The starting design is a 126-residue nanobody set against a bacterial toxin, or possibly one domain of it. It sits mainly on its CDR2 and CDR3 loops, with support from CDR1 and the framework. All structures and binding effects here come from computation, not measurement.

Target: MKPFRWSPEKNEIVKAERGMSFERIVVSIEAGGLLDILAHSNQAKYPGQRVLVVACDSYVYLVPFVEEEDYFFLKTVIPSRKATRDYLDQGETDAEK

Starting nanobody: EVQLVESGGGLVQAGDSLRLSCTASGRSVDDLTVAWFRQAPGKEREFVSVILARFGLIDYADSVRGRFSISADSAKNTVYLQMNSLKPEDTAVYYCAVNDTYIDLGDQSASVYDHWGQGTQVTVSS

Predicted starting complex, target first:
């Protein structure tokens, strides 16, 4: 598998705003937490853009990425109550943030 | 500064279809979380659907899943809500709302959206 890369500045935003980091996402993937990979429906505008569906700590995160020749570039981390419900089972309610 | 204009509302019969439009100015819809909410008389605003167009990510309220579809046209800076198989209980003012960052897609609270349109009335008669 190609290595993962990201913006250090974006990683600080993800940590501060969402309590998650790209490092934690990669560790979860390596531990078998990758549940799915979604393709962007508009490949003409966003060629090669896909979304990792990653389980971490009983919650699901959507991680948009672009495949480059030598690495996958992770763009951001989006927590998803919908994906948590759809991939990990029913009805967990998160506190509003 | 983002501004939103909804259009496409009207009076229709149960079972009909209607397409709502939300045209943004000041920001690209690709860089926003764009949602539709609706408000029936005497009720609180209710989440309908959300799109993060840049990432191809979409969600729906359970009450409309399978009947409504949300899409974006970046060239027109517009988000659409296609509403099929309309029911009288879909009668409401429909609002377009945005957050200028990316939020949890399943967060259905109106309080997380910073900018709202003026709304467009949809009335579905029996």
């Amino acid at each position: 598998m190609k290595p993962f890369r990201w913006s250090p500045e974006k990683n600080e935003i993800v940590k501060a705003e969402r309590g998650m980091s790209f490092e934690r996402i990669v560790v979860s993937i390596e531990a078998g937490g990758l549940l799915d990979i979604l393709a962007h429906s508009n490949q003409a505008k966003y060629p090669g853009q896909r979304v990792l569906v990653v389980a971490c700590d009983s919650y699901v995160y959507l991680v948009p990425f672009v495949e480059e020749e030598d690495y996958f570039f992770l763009k951001t981390v989006i927590p998803s109550r919908k994906a948590t419900r759809d991939y990990l089972d029913q009805g967990e309610t998160d506190a509003e943030k | 500064e983002v501004q939103l204009v909804e259009s496409g509302g009207g009076l229709v019969q149960a079972g009909d279809s209607l397409r709502l439009s939300c045209t943004a100015s000041g920001r690209s819809v690709d860089d926003l979380t764009v949602a539709w909410f609706r408000q029936a008389p005497g009720k609180e605003r209710e989440f309908v659907s959300v799109i993060l167009a840049r990432f191809g990510l979409i969600d729906y309220a359970d009450s409309v899943r399978g009947r409504f579809s949300i899409s974006a046209d970046s060239a027109k800076n517009t988000v659409y809500l296609q509403m099929n198989s309309l029911k009288p209980e879909d009668t409401a003012v429909y609002y377009c709302a945005v957050n200028d960052t990316y939020i949890d897609l399943g967060d259905q609270s109106a309080s997380v959206y910073d900018h709202w349109g003026q709304g467009t009335q949809v009335t579905v008669s029996s």

Residues are numbered sequentially along each chain, not by an antibody scheme. In CDR2, the backbone hydrogen-bonds to target His40, while Phe55 packs against target Pro64, Thr76 and Ile78. In CDR3, Asp104 lies along target Pro79 to Arg81. Asp30 in CDR1 and Ser74 in the framework both reach target Lys45.

## Step 1: Position 114

Problem: What does changing Asp114 to Gln in CDR3 do?

Solution: The change is predicted to be advantageous and is carried forward. It removes a negative charge, but neither side chain steadily touches the target, so contacts do not explain the gain.

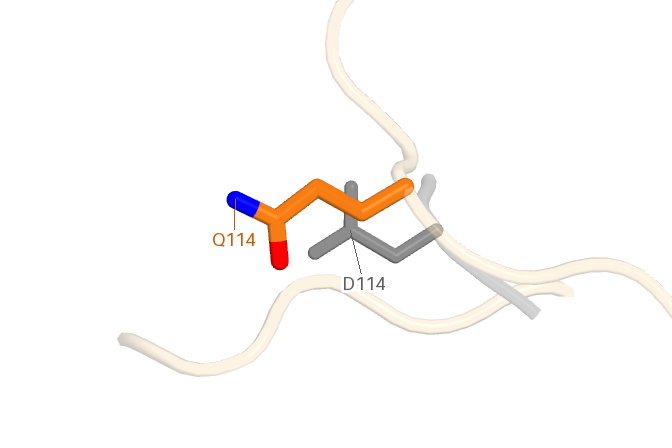
Asp114 to Gln, with the old side chain gray and the new one orange; target residues, blue in these close-ups, are too distant to appear. Only one of the repeated predictions is pictured each time, with dashes for its possible hydrogen bonds; the text goes by what most predictions agree on, which may be fewer bonds.

## Step 2: Positions 53 and 59

Problem: Can CDR2 take Ala53 to Thr together with Asp59 to Glu?

Solution: The pair is predicted to be severely damaging, leaving no reliable binding pose. Ala53 bonds through its backbone to target His40, and Asp59 rests against target Lys82. Both replacements are larger and may crowd the loop, but their effects cannot be separated.

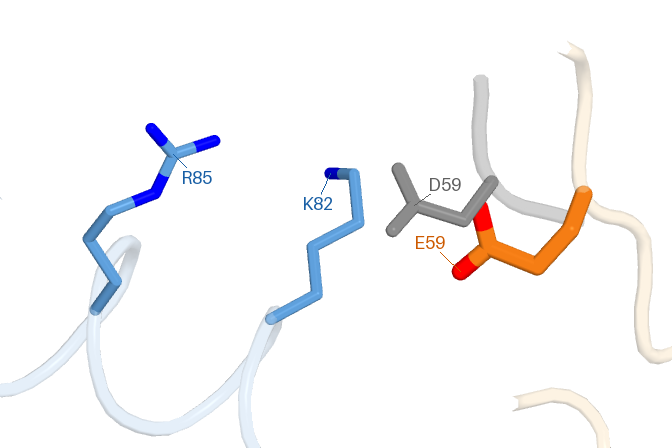
Asp59 to Glu beside target Lys82 and Arg85.

## Step 3: Position 57

Problem: How does Leu57 to Pro fare in CDR2?

Solution: It is predicted to be very damaging, and the nanobody no longer docks convincingly. Leu57 makes a hydrophobic contact with target Leu62. Proline probably lacks the reach for this, and its ring also constrains the backbone.

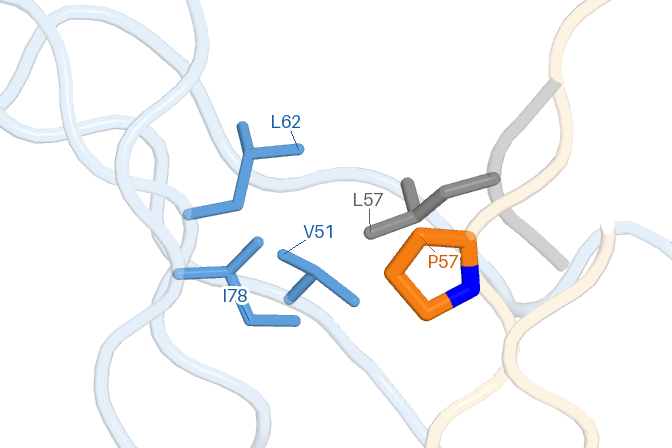
Leu57 to Pro with target Val51, Leu62 and Ile78.

## Step 4: Positions 53 and 105

Problem: What follows from Ala53 to Ile in CDR2 plus Leu105 to Ser in CDR3?

Solution: Together they are predicted to be highly damaging, with no trustworthy pose. Leu105 hydrogen-bonds through its backbone along target Pro79 to Lys82 and packs against Ser80 and Lys82. Serine may bury too little surface to steady those bonds, or isoleucine may crowd target His40.

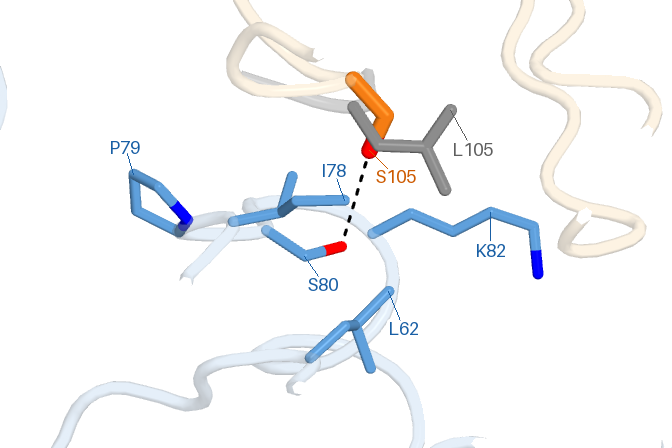
Leu105 to Ser among target Leu62, Ile78, Pro79, Ser80 and Lys82.

## Step 5: Position 54

Problem: What if Arg54 in CDR2 changes to Leu?

Solution: The prediction is strongly damaging, and the placement becomes uncertain. Arg54 lies against target Tyr46, with its backbone bonded to target His40 and Gln49. Arginine's long chain and flat, charged tip may suit the tyrosine ring better than branched leucine does.

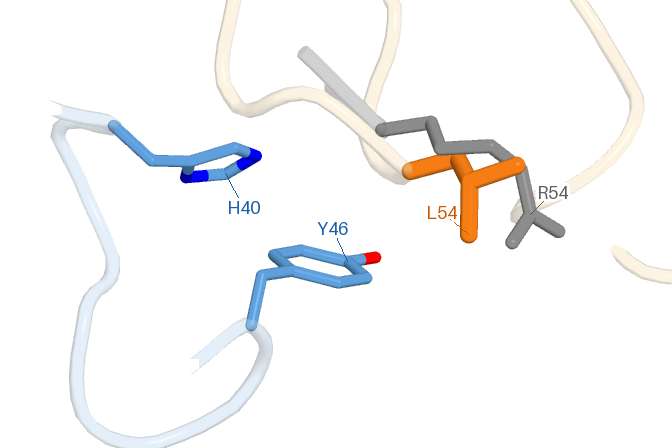
Arg54 to Leu near target His40 and Tyr46.

## Step 6: Positions 101 and 104

Problem: How does CDR3 respond to Thr101 to Phe with Asp104 to Asn?

Solution: This combination is predicted to be severely damaging and yields no dependable pose. Thr101 only grazes target Glu17, whereas Asp104 hydrogen-bonds to target Tyr59 and the backbone of Arg81. Neutral asparagine may accept those bonds less well, though the bulky phenylalanine could also be responsible.

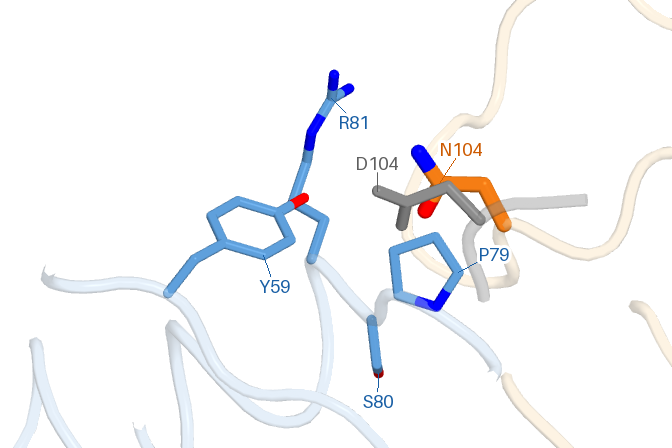
Asp104 to Asn, laid onto the earlier pose, with target Tyr59 and Pro79 to Arg81.

## Step 7: Position 33

Problem: Does changing Thr33 to Ser in CDR1 matter?

Solution: It is predicted to be advantageous and joins Gln114 in the best design so far. Neither side chain holds a steady target contact, but binder Leu105 now packs against target Leu62. Losing a methyl group may let the loops settle differently.

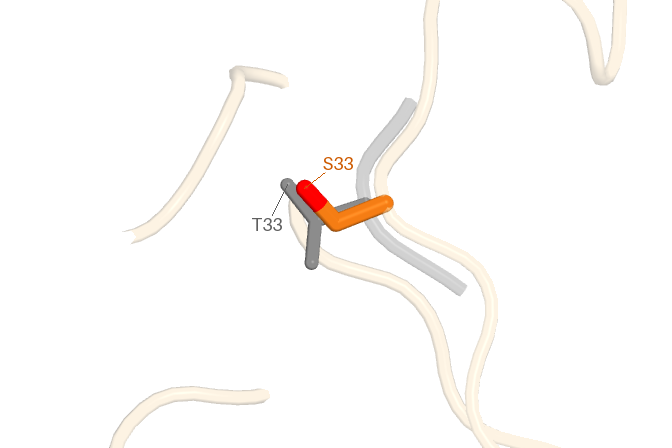
Thr33 to Ser, with no target residue near enough to draw.

## Step 8: Positions 54 and 106

Problem: What comes of Arg54 to Lys in CDR2 alongside Gly106 to Ala in CDR3?

Solution: The two are predicted to be very damaging, and no clear pose emerges. Lysine keeps the charge but lacks arginine's flat tip for meeting target Tyr46. Gly106 just brushes target Arg81 and Lys82, where a methyl group might not fit. Either change could be the cause.

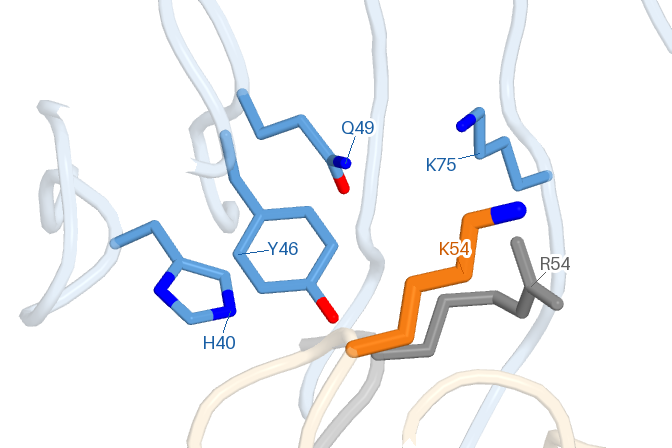
Arg54 to Lys with target His40, Tyr46, Gln49 and Lys75.

## Step 9: Position 54

Problem: How about Arg54 to Pro in CDR2?

Solution: Proline is predicted to be highly damaging, with docking left unresolved. It probably cannot cover target Tyr46 as arginine does, and it may distort the backbone that bonds to target His40 and Gln49.

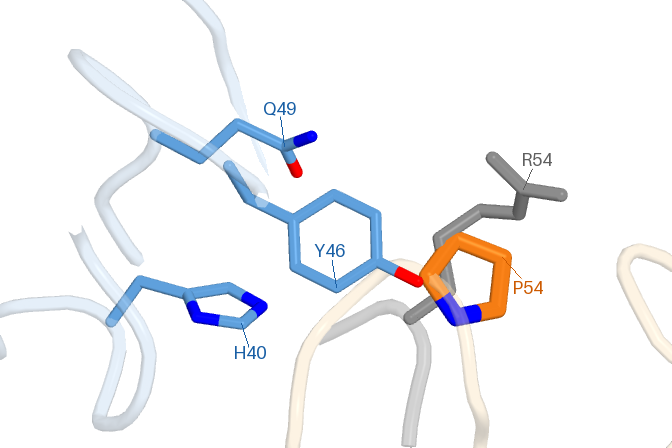
Arg54 to Pro beside target His40, Tyr46 and Gln49.

## Step 10: Positions 102 and 106

Problem: What happens in CDR3 with Tyr102 to Gly and Gly106 to Val?

Solution: A strongly damaging effect is predicted, without a credible pose. Glycine removes the ring that packs against target Ile78, while valine adds bulk near target Arg81 and Lys82. Both are plausible liabilities, and neither is tested alone.

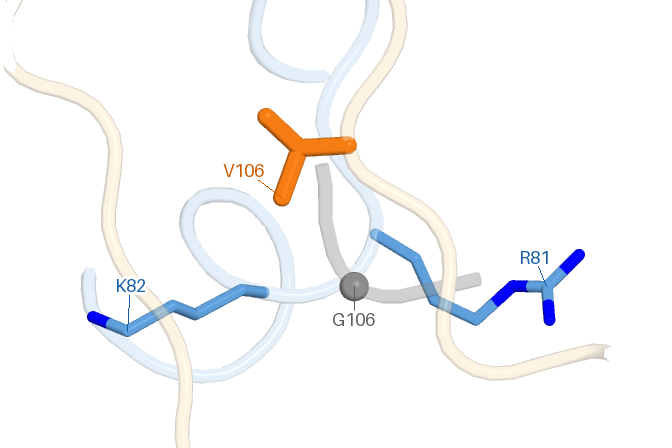
Gly106 to Val, overlaid on the earlier pose, near target Arg81 and Lys82.

## Step 11: Position 59

Problem: What is the effect of Asp59 to Tyr in CDR2?

Solution: It is predicted to be damaging. Tyrosine still packs against target Lys82 and even adds a hydrogen bond to target Arg85. That bond may not make up for losing a compact, negative side chain beside two positive ones.

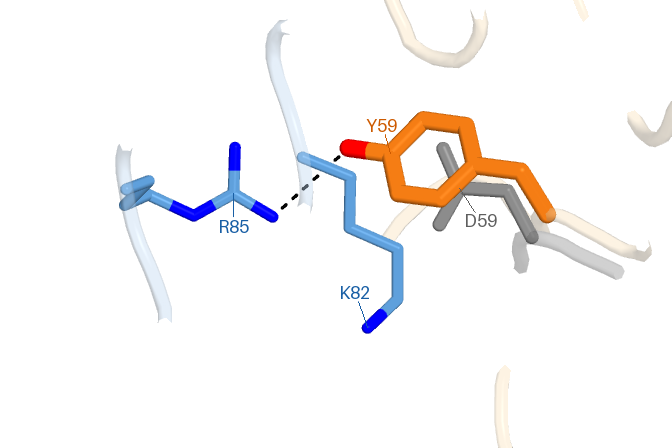
Asp59 to Tyr facing target Lys82 and Arg85.

## Step 12: Position 54

Problem: Where does Arg54 to Asn in CDR2 lead?

Solution: Asparagine is predicted to be damaging, though less so than leucine or proline. The backbone bonds to target His40 and Gln49 survive, and a hydrogen bond replaces the packing against target Tyr46. Covering that ring appears to be worth more than bonding to it from this position.

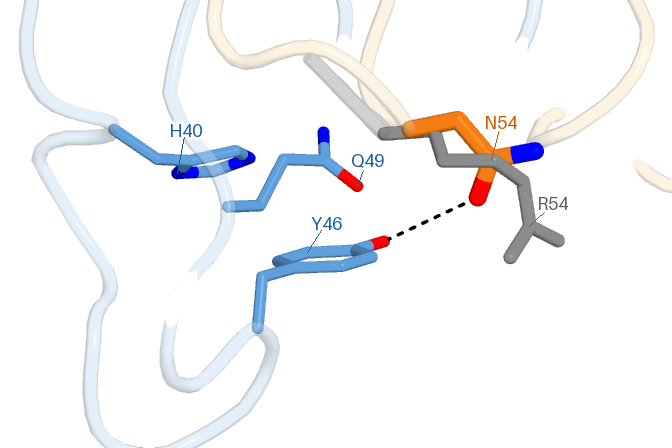
Arg54 to Asn with target His40, Tyr46 and Gln49.

## Step 13: Positions 30 and 57

Problem: How do Asp30 to Met in CDR1 and Leu57 to Val in CDR2 fare together?

Solution: They are predicted to be severely damaging, leaving the binding mode in doubt. Methionine cannot reproduce Asp30's salt bridge to target Lys45 and is a poor hydrogen-bond partner for target Tyr46. Valine may also fall short of target Leu62, so the cause remains open.

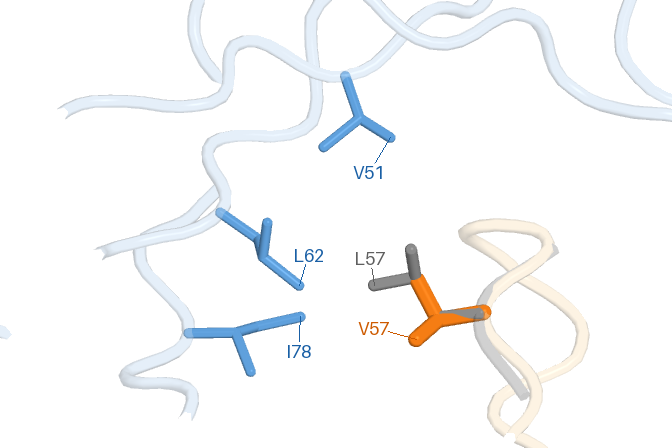
Leu57 to Val, placed on the earlier pose, with target Val51, Leu62 and Ile78.

## Step 14: Positions 52 and 103

Problem: What results from Leu52 to Tyr in CDR2 with Ile103 to Val in CDR3?

Solution: The pair is predicted to be highly advantageous, and both changes enter the best design so far. Tyr52 packs against target Ile78, as leucine did, and Val103, like isoleucine, only skims target Ile78 and Pro79.

Elsewhere, binder Asp30 gains packing against target Tyr46 and binder Ser74 gains a hydrogen bond to it, while Arg54 loses its backbone bonds to target His40 and Gln49. This suggests a shift in how the nanobody sits, though neither change can be credited alone.

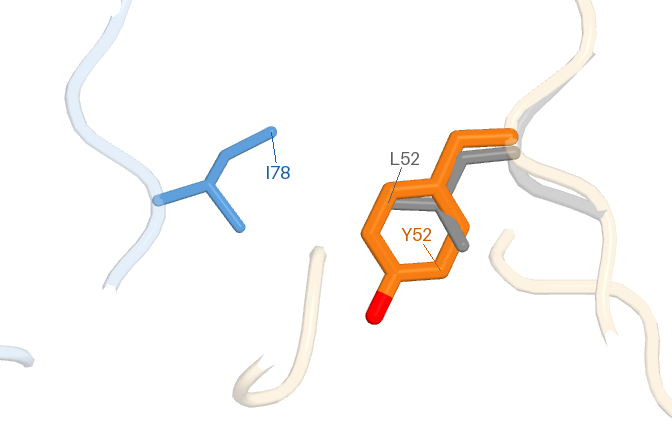
Leu52 to Tyr next to target Ile78.

## Step 15: Position 57

Problem: What does Leu57 to Asn do in CDR2?

Solution: The change is predicted to be very damaging, with no convincing pose. Leu57 now packs against both target Val51 and Leu62. Asparagine is not much smaller, but its polar amide is probably a poor match for this hydrophobic patch.

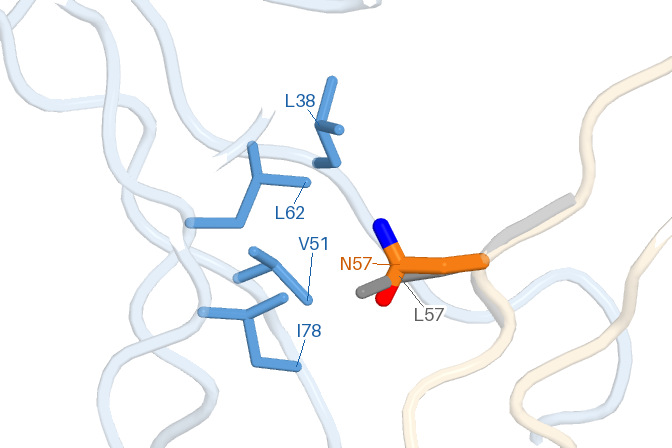
Leu57 to Asn among target Leu38, Val51, Leu62 and Ile78.

## Step 16: Positions 58 and 104

Problem: What about Ile58 to Glu in CDR2 with Asp104 to Phe in CDR3?

Solution: These are predicted to be strongly damaging, and the pose cannot be trusted. Ile58 has only marginal contact with target Lys82, although a charge here could unsettle the loop. Phenylalanine cannot make aspartate's hydrogen bonds to target Tyr59 and the Arg81 backbone, making it a likely but unproven cause.

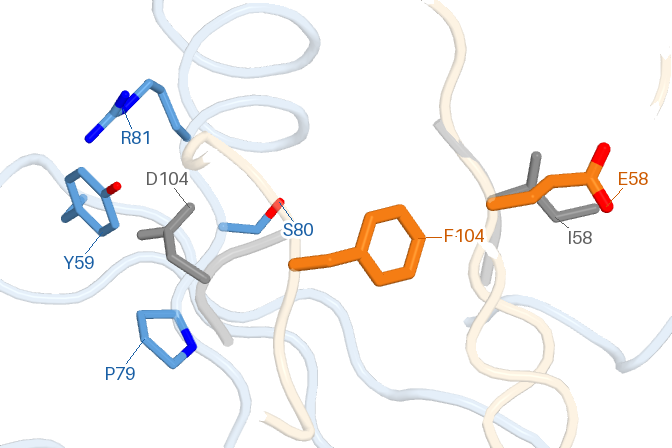
Asp104 to Phe and Ile58 to Glu, laid onto the earlier pose, with target Tyr59 and Pro79 to Arg81.

## The design and its target

The best design overall comes from step 14 and carries Thr33 to Ser, Leu52 to Tyr, Ile103 to Val and Asp114 to Gln. It is predicted to be far better than the start, with a confidently modelled interface.

Final nanobody: EVQLVESGGGLVQAGDSLRLSCTASGRSVDDLSVAWFRQAPGKEREFVSVIYARFGLIDYADSVRGRFSISADSAKNTVYLQMNSLKPEDTAVYYCAVNDTYVDLGDQSASVYQHWGQGTQVTVSS

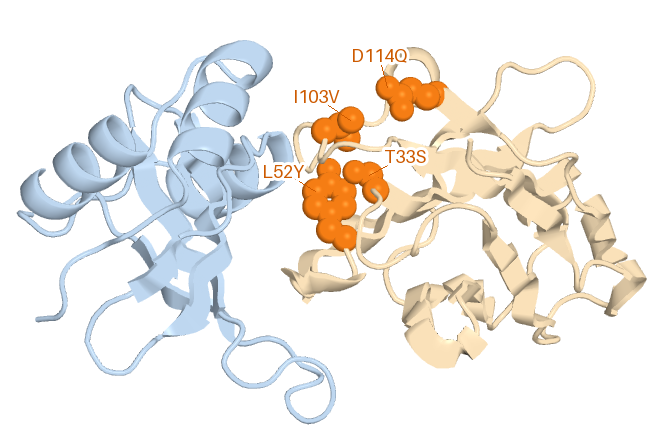
The final complex, with the target pale blue, the binder pale orange and the changed side chains as orange spheres.

The predictions favor hydrophobic and aromatic cover for the target's nonpolar surface: binder Leu57 on Val51 and Leu62, Leu105 on Leu62, and Tyr52, Phe55 and Tyr102 around Ile78. They also favor keeping the polar anchors. Binder Asp104 bonds to target Tyr59 and Arg81, the Leu105 backbone to target Pro79 through Lys82, and the Ala53 and Gly56 backbones to target His40. Binder Asp30 and Ser74 hydrogen-bond to target Tyr46, and Asp59 suits the positive patch at target Lys82.

Single changes argue against proline or asparagine at binder position 57, tyrosine at 59, and leucine, proline or asparagine in place of Arg54, though that arginine was tested only before its contacts shifted. Paired changes suggest, less firmly, avoiding larger side chains at Ala53 and Gly106 and leaving Asp104 intact.